Redesigning an antibody Fv against a tail assembly chaperone

The target is a tail assembly chaperone: MSEKVKVTVGAKAYSFHDQSTGITIARGEERELTLRQLGSKKIQMALNSGHLRMIADKNKVEKYSASDLDKLEKKLTAQFEKGMEVAKIAKAYTLEELTLIAARHEIVAEQNDTPVTLVQALLEEFEEQSK

The starting Fv, with heavy (HC) and light (LC) chains each numbered sequentially: VH: EVQLVQSGAEVKKPGASVKVSCKASGYTFTRYVIYWVRQAPGQGLEWIGEIRPYDGATNFNEKFKSRATLTVDTSTSTAYLELSSLRSEDTAVYYCARFSLEDYWGQGTLVTVSS VL: DIQMTQSPSSLSASVGDRVTITCKASQNIFNELAWFQQKPGKAPKGLIRSASILLSGVPSRFSGSGSGTDFTLTISSLQPEDFATYYCQQRFSLPLTFGQGTKVEIK

Modelled complex:
């Protein structure tokens, strides 16, 4: 069972729609998103820009802030640059963290993903960019 | 090296169907959406639709939804576009693409529809 | 549908010139804009994603800017290999839509 996060449309927007997840949120509507849906690039960008905002629980808001994800991605990139083993890298992150990072990268999450499989997918993409 | 290699050019009569293939290599096929875009001669680019290879989920431009079918074969890492009830205005180069943090395009498949 | 309008439709410039191409979205697309280069008879080649982020292998003379509805592609010092048609594409909402293109001709 995935943990869910409540969101709503920010003050400067009339509505939000994300075709990749099928999510539509009207002005004034509160919507629960799964972690997989929350990981959508469009939803993450909307949260960053204020088009969408999380409805507090303070702990959940802090855990999934764009700033926190930026720090995790910087750490992951550094580990890739050092040539660390995938299994070792995977131990430094939760499945939830890697799922959110992968979604920012437009990587499709799969039903049986583990931290190892997500790090492998992210490493594969890192190597594409480095070539 | 990421590559998208498409099937060869096709000549069809109005009312026929065409099936264009797009074979992916150099990455894990189930991890990225495949996009289909066309370009009529001398014209701009038009999005047809997209497919997620992991589960086969699709989205279509409404213009094509009644005539277009998108499928994948994950065992061969190949995506397919089938367009039915062809008309002369369907003459175009058809592209598959992967749009992520990097963009990759197939080489294109010319489909000519003429009576 | 979000309409993407490029200007100019075509331009001629000399090697070494600074070239600016604009793209206007009919509604707010935030930074969900990509730029592509296409040479005659070839598939498009990605240049920029998220309005300003260069793709791998793209020369640093290319840059992108803008957010919301108004976006710009700049080539700081035009080279002979930059003769091509340039397209913008919004990735914010379906259907994905492209600008009509800007043809850059080198004198």
């Amino acid at each position: 069972m995935s943990e869910k996060v409540k969101v709503t449309v920010g003050a400067k927007a009339y509505s939000f729609h994300d075709q990749s997840t099928g999510i539509t949120i009207a002005r004034g509507e509160e919507r629960e998103l799964t972690l997989r849906q929350l990981g959508s690039k469009k939803i993450q960008m909307a949260l960053n820009s204020g088009h969408l905002r999380m409805i507090a629980d303070k702990n959940k808001v802090e855990k999934y802030s764009a700033s926190d994800l930026d720090k995790l991605e910087k750490k992951l990139t550094a580990q890739f640059e050092k040539g660390m083993e995938v299994a070792k890298i995977a131990k430094a992150y939760t499945l939830e963290e890697l799922t959110l990072i992968a979604a920012r990268h437009e990587i499709v999450a799969e039903q049986n993903d583990t931290p190892v499989t997500l790090v492998q997918a992210l490493l594969e993409e890192f190597e594409e960019q480095s070539k | 090296e990421v590559q998208l290699v498409q099937s060869g050019a096709e000549v069809k009569k109005p009312g026929a169907s065409v099936k264009v293939s797009c074979k992916a290599s150099g990455y894990t096929f189930t991890r990225y959406v495949i996009y289909w875009v066309r370009q009529a001669p001398g014209q701009g680019l038009e999005w047809i639709g997209e497919i997620r290879p992991y589960d086969g989920a699709t989205n279509f431009n409404e213009k094509f939804k009644s005539r277009a079918t998108l499928t994948v074969d994950t065992s061969t890492s190949t995506a397919y576009l089938e367009l039915s009830s062809l008309r002369s205005e369907d003459t175009a180069v058809y592209y598959c693409a992967r749009f992520s943090l990097e963009d990759y395009w197939g080489q294109g498949t010319l489909v000519t529809v003429s009576s | 549908d979000i309409q993407m309008t490029q200007s100019p439709s075509s331009l001629s410039a000399s090697v070494g010139d600074r070239v600016t191409i604009t793209c206007k979205a009919s509604q707010n697309i935030f930074n969900e804009l990509a730029w592509f280069q296409q040479k005659p008879g070839k598939a498009p080649k990605g240049l920029i994603r998220s309005a300003s982020i260069l793709l791998s292998g793209v020369p640093s003379r290319f840059s992108g800017s803008g957010s919301g509805t108004d976006f710009t592609l700049t080539i700081s010092s035009l080279q002979p290999e930059d003769f091509a048609t340039y397209y913008c594409q919004q990735r914010f909402s379906l259907p994905l839509t492209f600008g009509q293109g800007t043809k850059v001709e080198i004198k």

All structures and outcomes here are computed predictions, not measurements.

Trial 1 makes HC T30->K, HC Y54->K and LC S93->Q. HC T30 hydrogen-bonds to target E110, HC Y54 lies against target E110 and Q111 and bonds to the latter's backbone, and LC S93 grazes target K42. Per the model, this set probably impairs recognition severely. No reliable pose emerges. Losing the tyrosine's contacts may matter, but the three effects can't be separated.

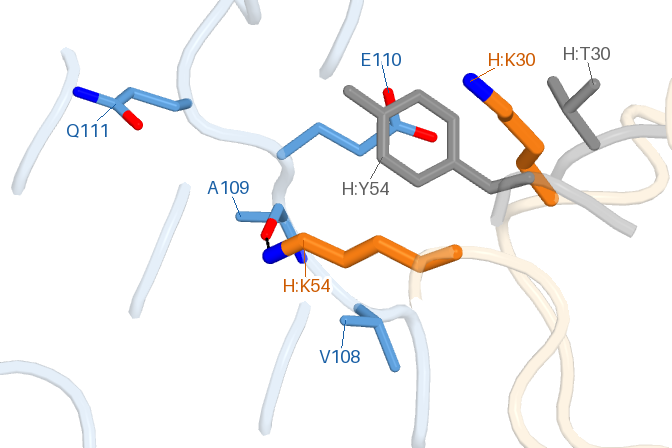
HC Y54->K and T30->K near target E110 and Q111, with old side chains gray, new ones orange and target residues blue. The close-ups each come from a single predicted structure, whose polar contacts are dashed; the discussion ignores those that don't recur across predictions.

Trial 2, again from the start, makes HC V33->I, LC I53->T and LC L94->T. HC V33 brushes target V108, LC L94 brushes target Q19, and LC I53 has no lasting contact. Honestly, the prediction looks like a wash, so the start remains the running best. HC I33 meets target Q19 and LC T94 meets target H17, while other contacts come and go, perhaps cancelling out.

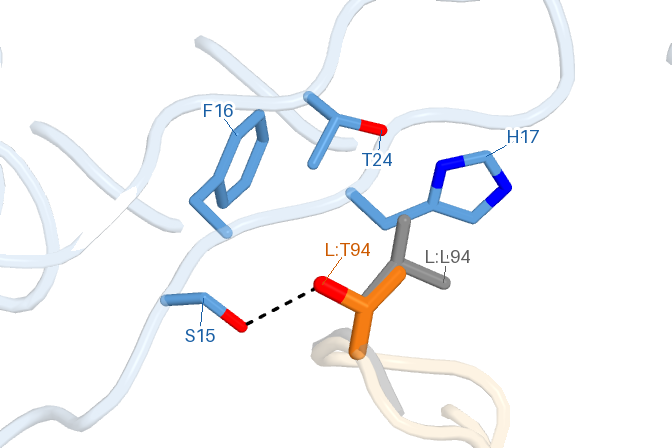
LC L94->T near target S15, F16, H17 and T24, with the old binder overlaid on the new pose.

Trial 3 makes LC F30->G, E32->Y and L94->T. LC F30 rests on target S49 and H51, LC E32 on target M45, and LC L94 skims target Q19. The predicted interaction benefits, making this the running best. LC Y32 lies against target K41, LC G30 just reaches target M45, and LC T94 has no stable partner. HC R52 also picks up target V108. Moving the aromatic bulk may help the loop settle, though no replacement is tested alone.

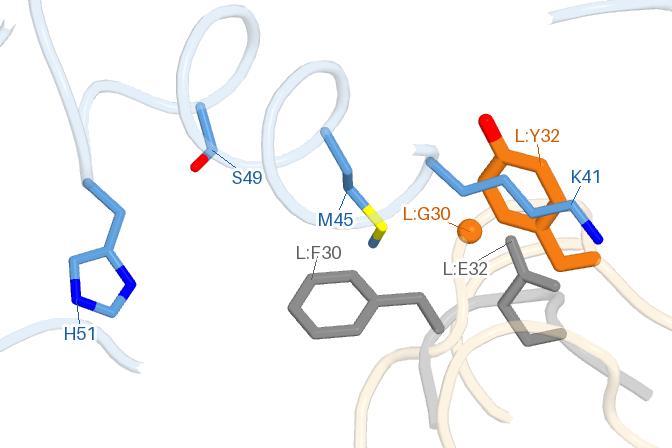
LC E32->Y and F30->G near target K41, M45, S49 and H51.

Trial 4 makes HC D55->A, where the aspartate forms a salt bridge with target R36. By the model's account, recognition probably suffers badly, and the aspartate stays. The variant can't be placed with confidence. Alanine offers the arginine no countercharge, which suggests this bridge anchors the second heavy-chain loop.

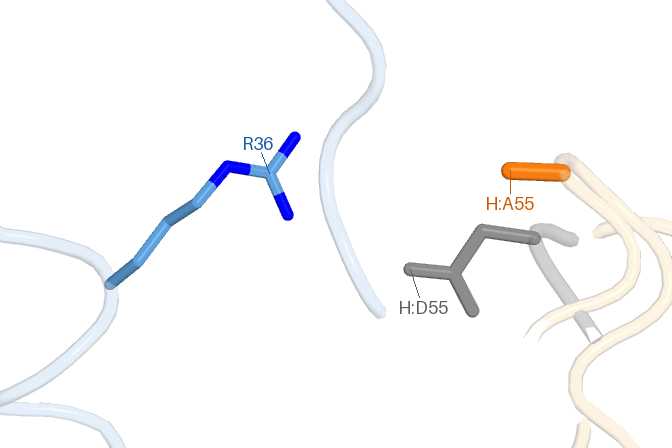
HC D55->A beside target R36.

Trial 5 makes HC Y32->F, removing the hydroxyl from a ring that sits against target E106 and I107. In the prediction this looks like a step backward, and it is dropped. Phenylalanine touches the same two residues, so the contacts don't explain the loss. The hydroxyl may simply suit these polar surroundings.

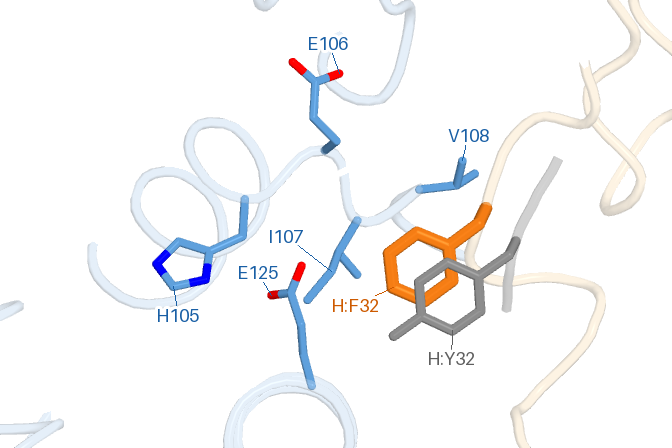
HC Y32->F among target H105, E106, I107, V108 and E125.

Trial 6 makes HC R52->Q, F99->R and E102->I. HC R52 touches target V108 and sits near target R36, HC F99 grazes target E106, and HC E102 leans on target Q129. The modelled interaction benefits, and this becomes the running best. HC Q52 and I102 keep the old packing, while HC R99 and the unchanged LC R91 both form salt bridges with target E106. Better charge matching is the likely reason for the joint gain: one arginine leaves a positive neighbor, another arrives beside a glutamate, and an acid disappears near an acidic helix.

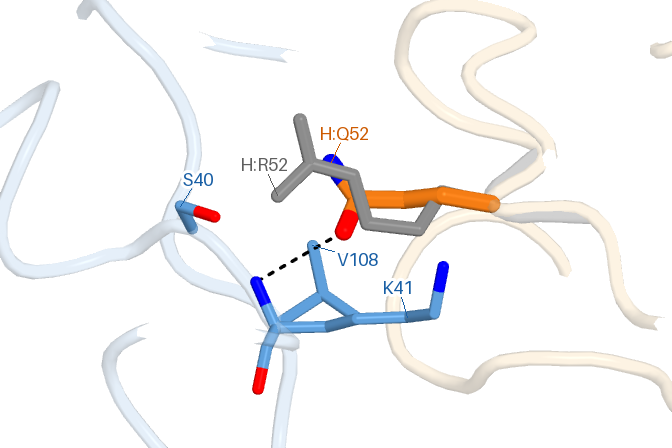
HC R52->Q near target S40, K41 and V108, with the old binder overlaid on the new pose.

Trial 7 makes HC T30->R, LC Y32->I and LC S93->Q. HC T30 hydrogen-bonds to target E110, and neither LC residue now holds a contact. Per the model, recognition probably stays about the same, and the set isn't kept. The pose shifts, HC R30 forms a salt bridge with target E110, and LC Q93 brushes target S15. Trading one polar link to that glutamate for another may add little.

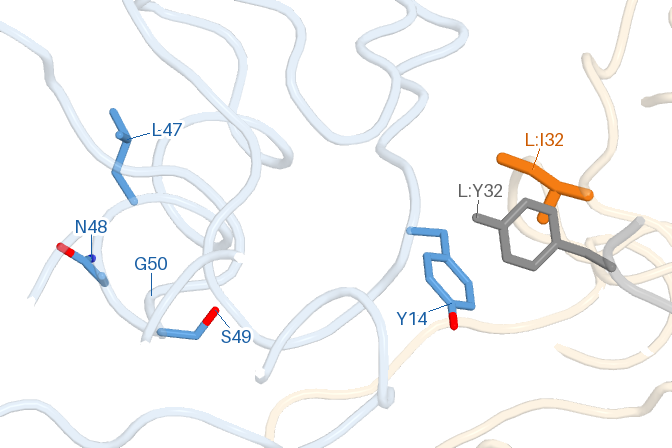
LC Y32->I with target Y14 and L47 through G50.

Trial 8 makes HC T28->P, HC Y32->S and LC S56->P. HC T28 hydrogen-bonds to target E124, HC Y32 covers target I107, and LC S56 skims target Q129. Honestly, this looks like a large predicted step backward, so it is discarded. LC P56 sits against target Q129, but HC P28 and S32 only graze target E124 and V108, respectively. Proline can't donate a hydrogen bond and serine can't fill a ring's space, so either could contribute.

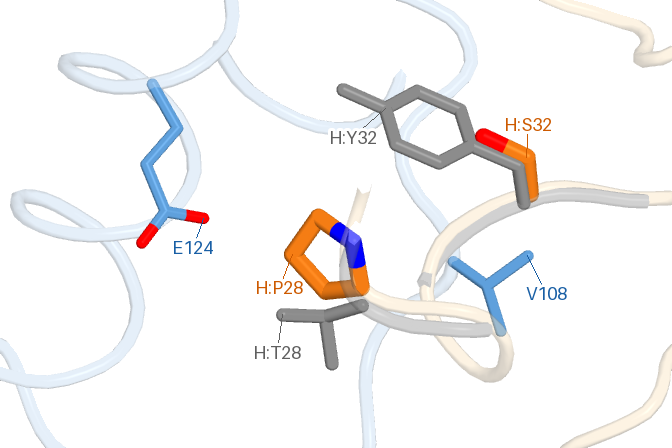
HC Y32->S and T28->P near target V108 and E124, with the old binder overlaid on the new pose.

Trial 9 makes LC Y32->D, at a tyrosine with no persistent target contact. The computed interaction benefits, giving a new running best. The aspartate has no persistent contact either, so direct contacts can't account for the gain. An effect on loop shape or longer-range electrostatics is possible.

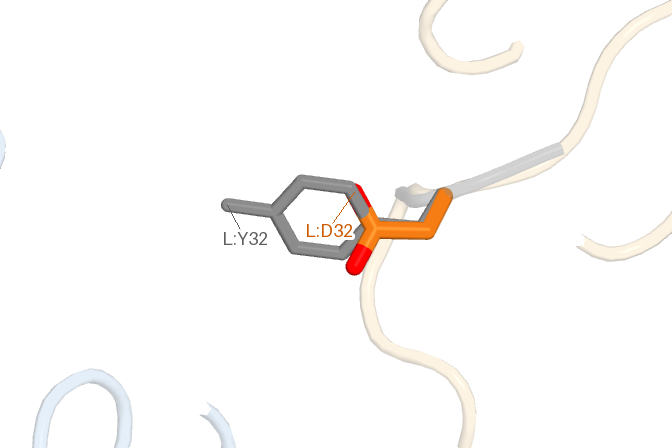
LC Y32->D, with the old binder overlaid on the new pose and no target residue close enough to draw.

Trial 10 makes HC Y27->L, HC R99->H and LC S56->T. HC Y27 lightly touches target E124 and E128, HC R99 pairs with target E106, and LC S56 brushes target Q129. The model says this probably damages recognition heavily, and the running best stands. There is no trustworthy pose to inspect. Histidine is shorter than arginine and mostly neutral, so a lost salt bridge is a reasonable, unproven suspect.

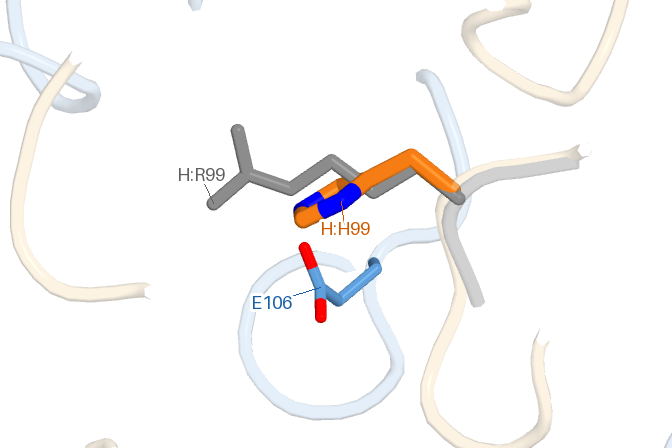
HC R99->H beside target E106, with the variant overlaid on the earlier pose.

Trial 11 makes HC S100->E, where serine only just reaches target H105 and E106. The predicted interaction suffers greatly, and serine stays. No convincing pose is found. Glutamate probably brings unwelcome bulk and negative charge next to target E106.

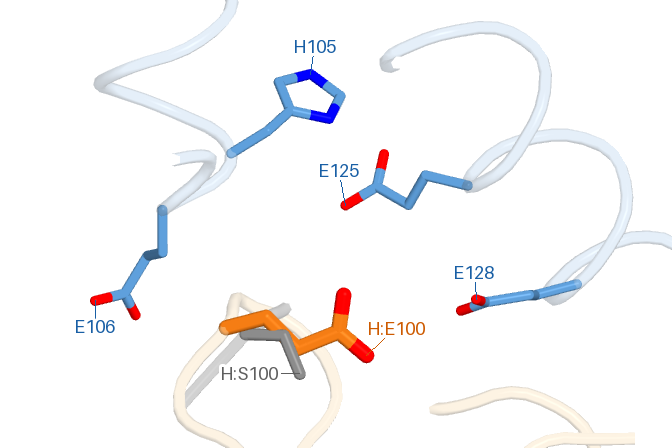
HC S100->E near target H105, E106, E125 and E128, with the variant overlaid on the earlier pose.

Trial 12 makes HC V33->L, LC R91->M and LC S93->R. HC V33 grazes target V108, LC R91 has a salt bridge to target E106, and LC S93 has no regular partner. Per the model, this probably impairs recognition sharply, and it isn't carried forward. The binder shifts, with HC L33 against target K41, LC M91 skimming that lysine and LC R93 unengaged. HC R99 also loses its bridge, so target E106 loses both arginine partners, which new contacts elsewhere apparently can't offset.

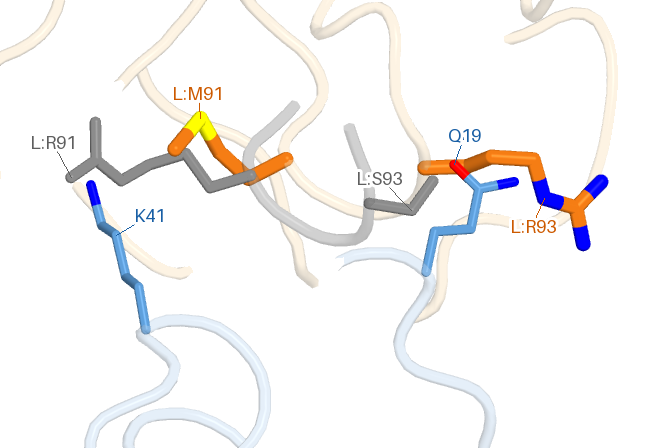
LC R91->M and S93->R with target Q19 and K41, the old binder overlaid on the new pose.

Trial 13 makes HC T30->E, Y32->W and S100->L. The old residues respectively bond to target E110, cover target I107, and brush target H105 and E106. The modelled mutant looks like a big step backward and is set aside. Its pose is too uncertain to read. Repulsion from target E110 and crowding by the two larger hydrophobic side chains are both plausible.

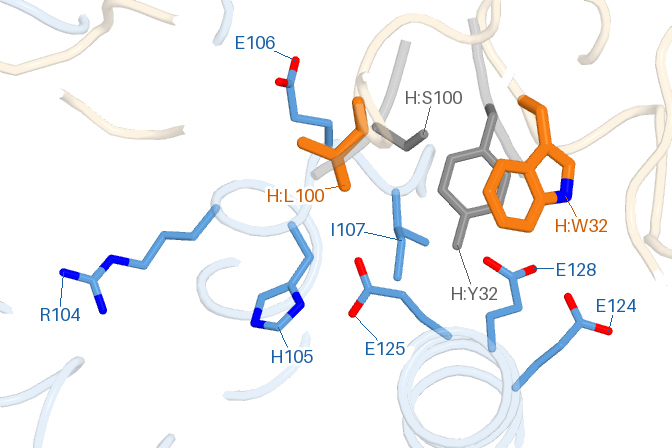
HC Y32->W and S100->L near target H105, E106, I107 and E125, with the variant overlaid on the earlier pose.

Trial 14 makes HC L101->S, LC N28->S and LC S56->Y. HC L101 rests on target H105, while LC N28 and S56 graze target M45 and Q129, respectively. The computed interaction suffers, so nothing is kept. Yet HC S101 hydrogen-bonds to target H105 and E125, and LC Y56 lies along target Q129 through K131, while LC S28 loses touch. The new bonds may not repay the lost leucine packing and the cost of shedding water.

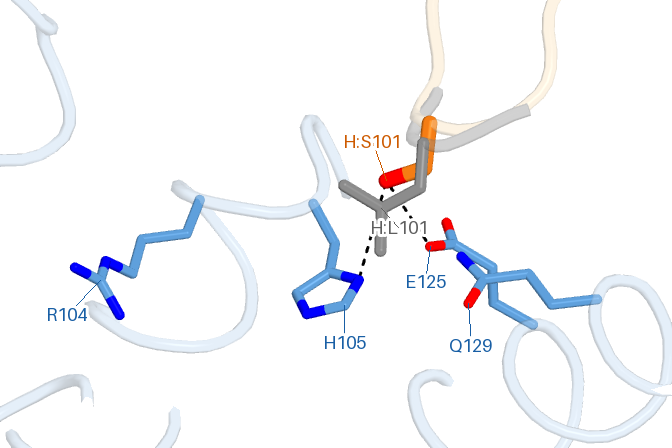
HC L101->S among target R104, H105, E125 and Q129.

Trial 15 makes HC Y32->L, at the ring covering target I107. According to the model, this probably impairs recognition severely, and tyrosine stays. Leucine still touches target I107, but HC T28 loses its backbone bond to target E124 and HC V2 leaves target E128. Despite gains elsewhere, the loop seems to need the ring to position its neighbors.

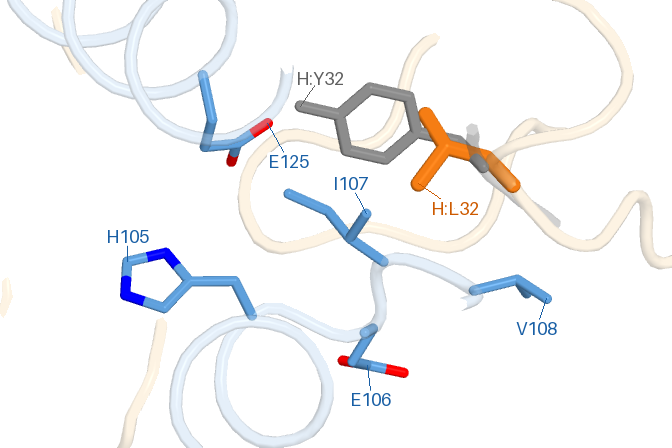
HC Y32->L among target H105, E106, I107, V108 and E125.

Trial 16 makes HC Y27->N, T28->K and Y104->H. HC T28 holds target E124 through backbone and side-chain hydrogen bonds. Both tyrosines brush target E128, and HC Y27 also skims target E124. Honestly, the prediction looks like a major step backward, and the set is dropped. HC K28 pairs with target E110 instead, HC H104 bonds to target E128, and HC N27 keeps the light contacts. The new links may be poor substitutes for the double hold on target E124.

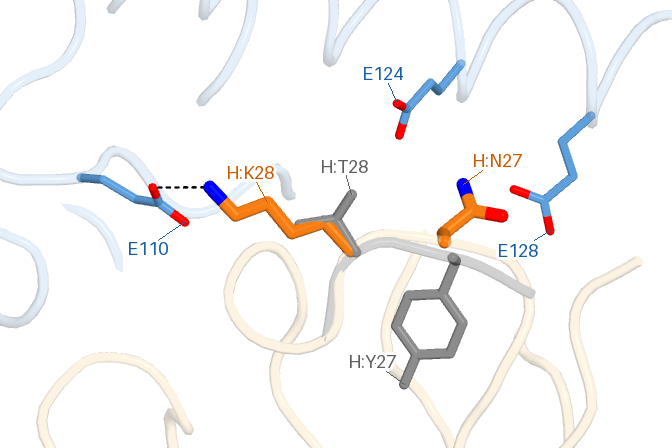
HC T28->K and Y27->N near target E110, E124 and E128, with the old binder overlaid on the new pose.

The overall best comes from trial 9 and is predicted to be far better than the start, with a confidently modelled interface. It carries HC R52->Q, F99->R and E102->I, plus LC F30->G, E32->D and L94->T.

Its sequence: VH: EVQLVQSGAEVKKPGASVKVSCKASGYTFTRYVIYWVRQAPGQGLEWIGEIQPYDGATNFNEKFKSRATLTVDTSTSTAYLELSSLRSEDTAVYYCARRSLIDYWGQGTLVTVSS VL: DIQMTQSPSSLSASVGDRVTITCKASQNIGNDLAWFQQKPGKAPKGLIRSASILLSGVPSRFSGSGSGTDFTLTISSLQPEDFATYYCQQRFSTPLTFGQGTKVEIK

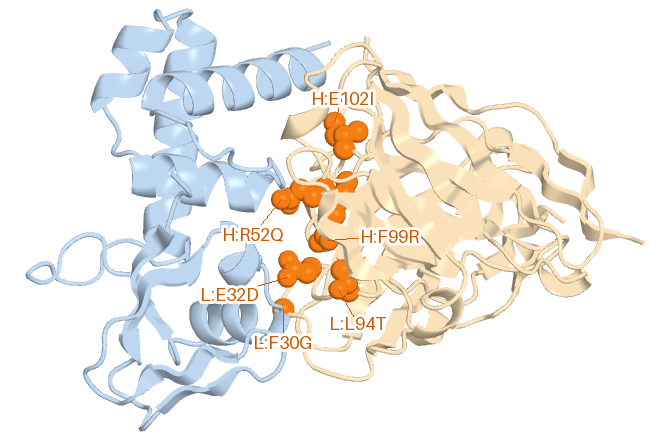
The final complex, with the target pale blue, the binder pale orange and side chains that differ from the start as orange spheres.

The predictions favor a binder that meets this largely acidic site with well-placed arginines and hydrogen-bond donors. HC R99 and LC R91 share target E106, HC R31 bridges target E110 and D113, and HC R98 pairs with target E128, though the last two arginines are never varied. HC T28 and T30 bond to target E124 and E110. Near target R36 the preference reverses, favoring an acid at HC 55 and possibly a neutral residue at HC 52.

For packing, they favor tyrosine at HC 32 over target I107, where even phenylalanine falls short. HC Y54 against target E110 and Q111, HC L101 against target H105, and LC F92 against target K41 and M45 extend that surface, with less direct evidence. They argue against putting glutamate at HC 100, where small serine does best, removing the charged partners of target R36 or E106, or trading established contacts for new ones at the edge.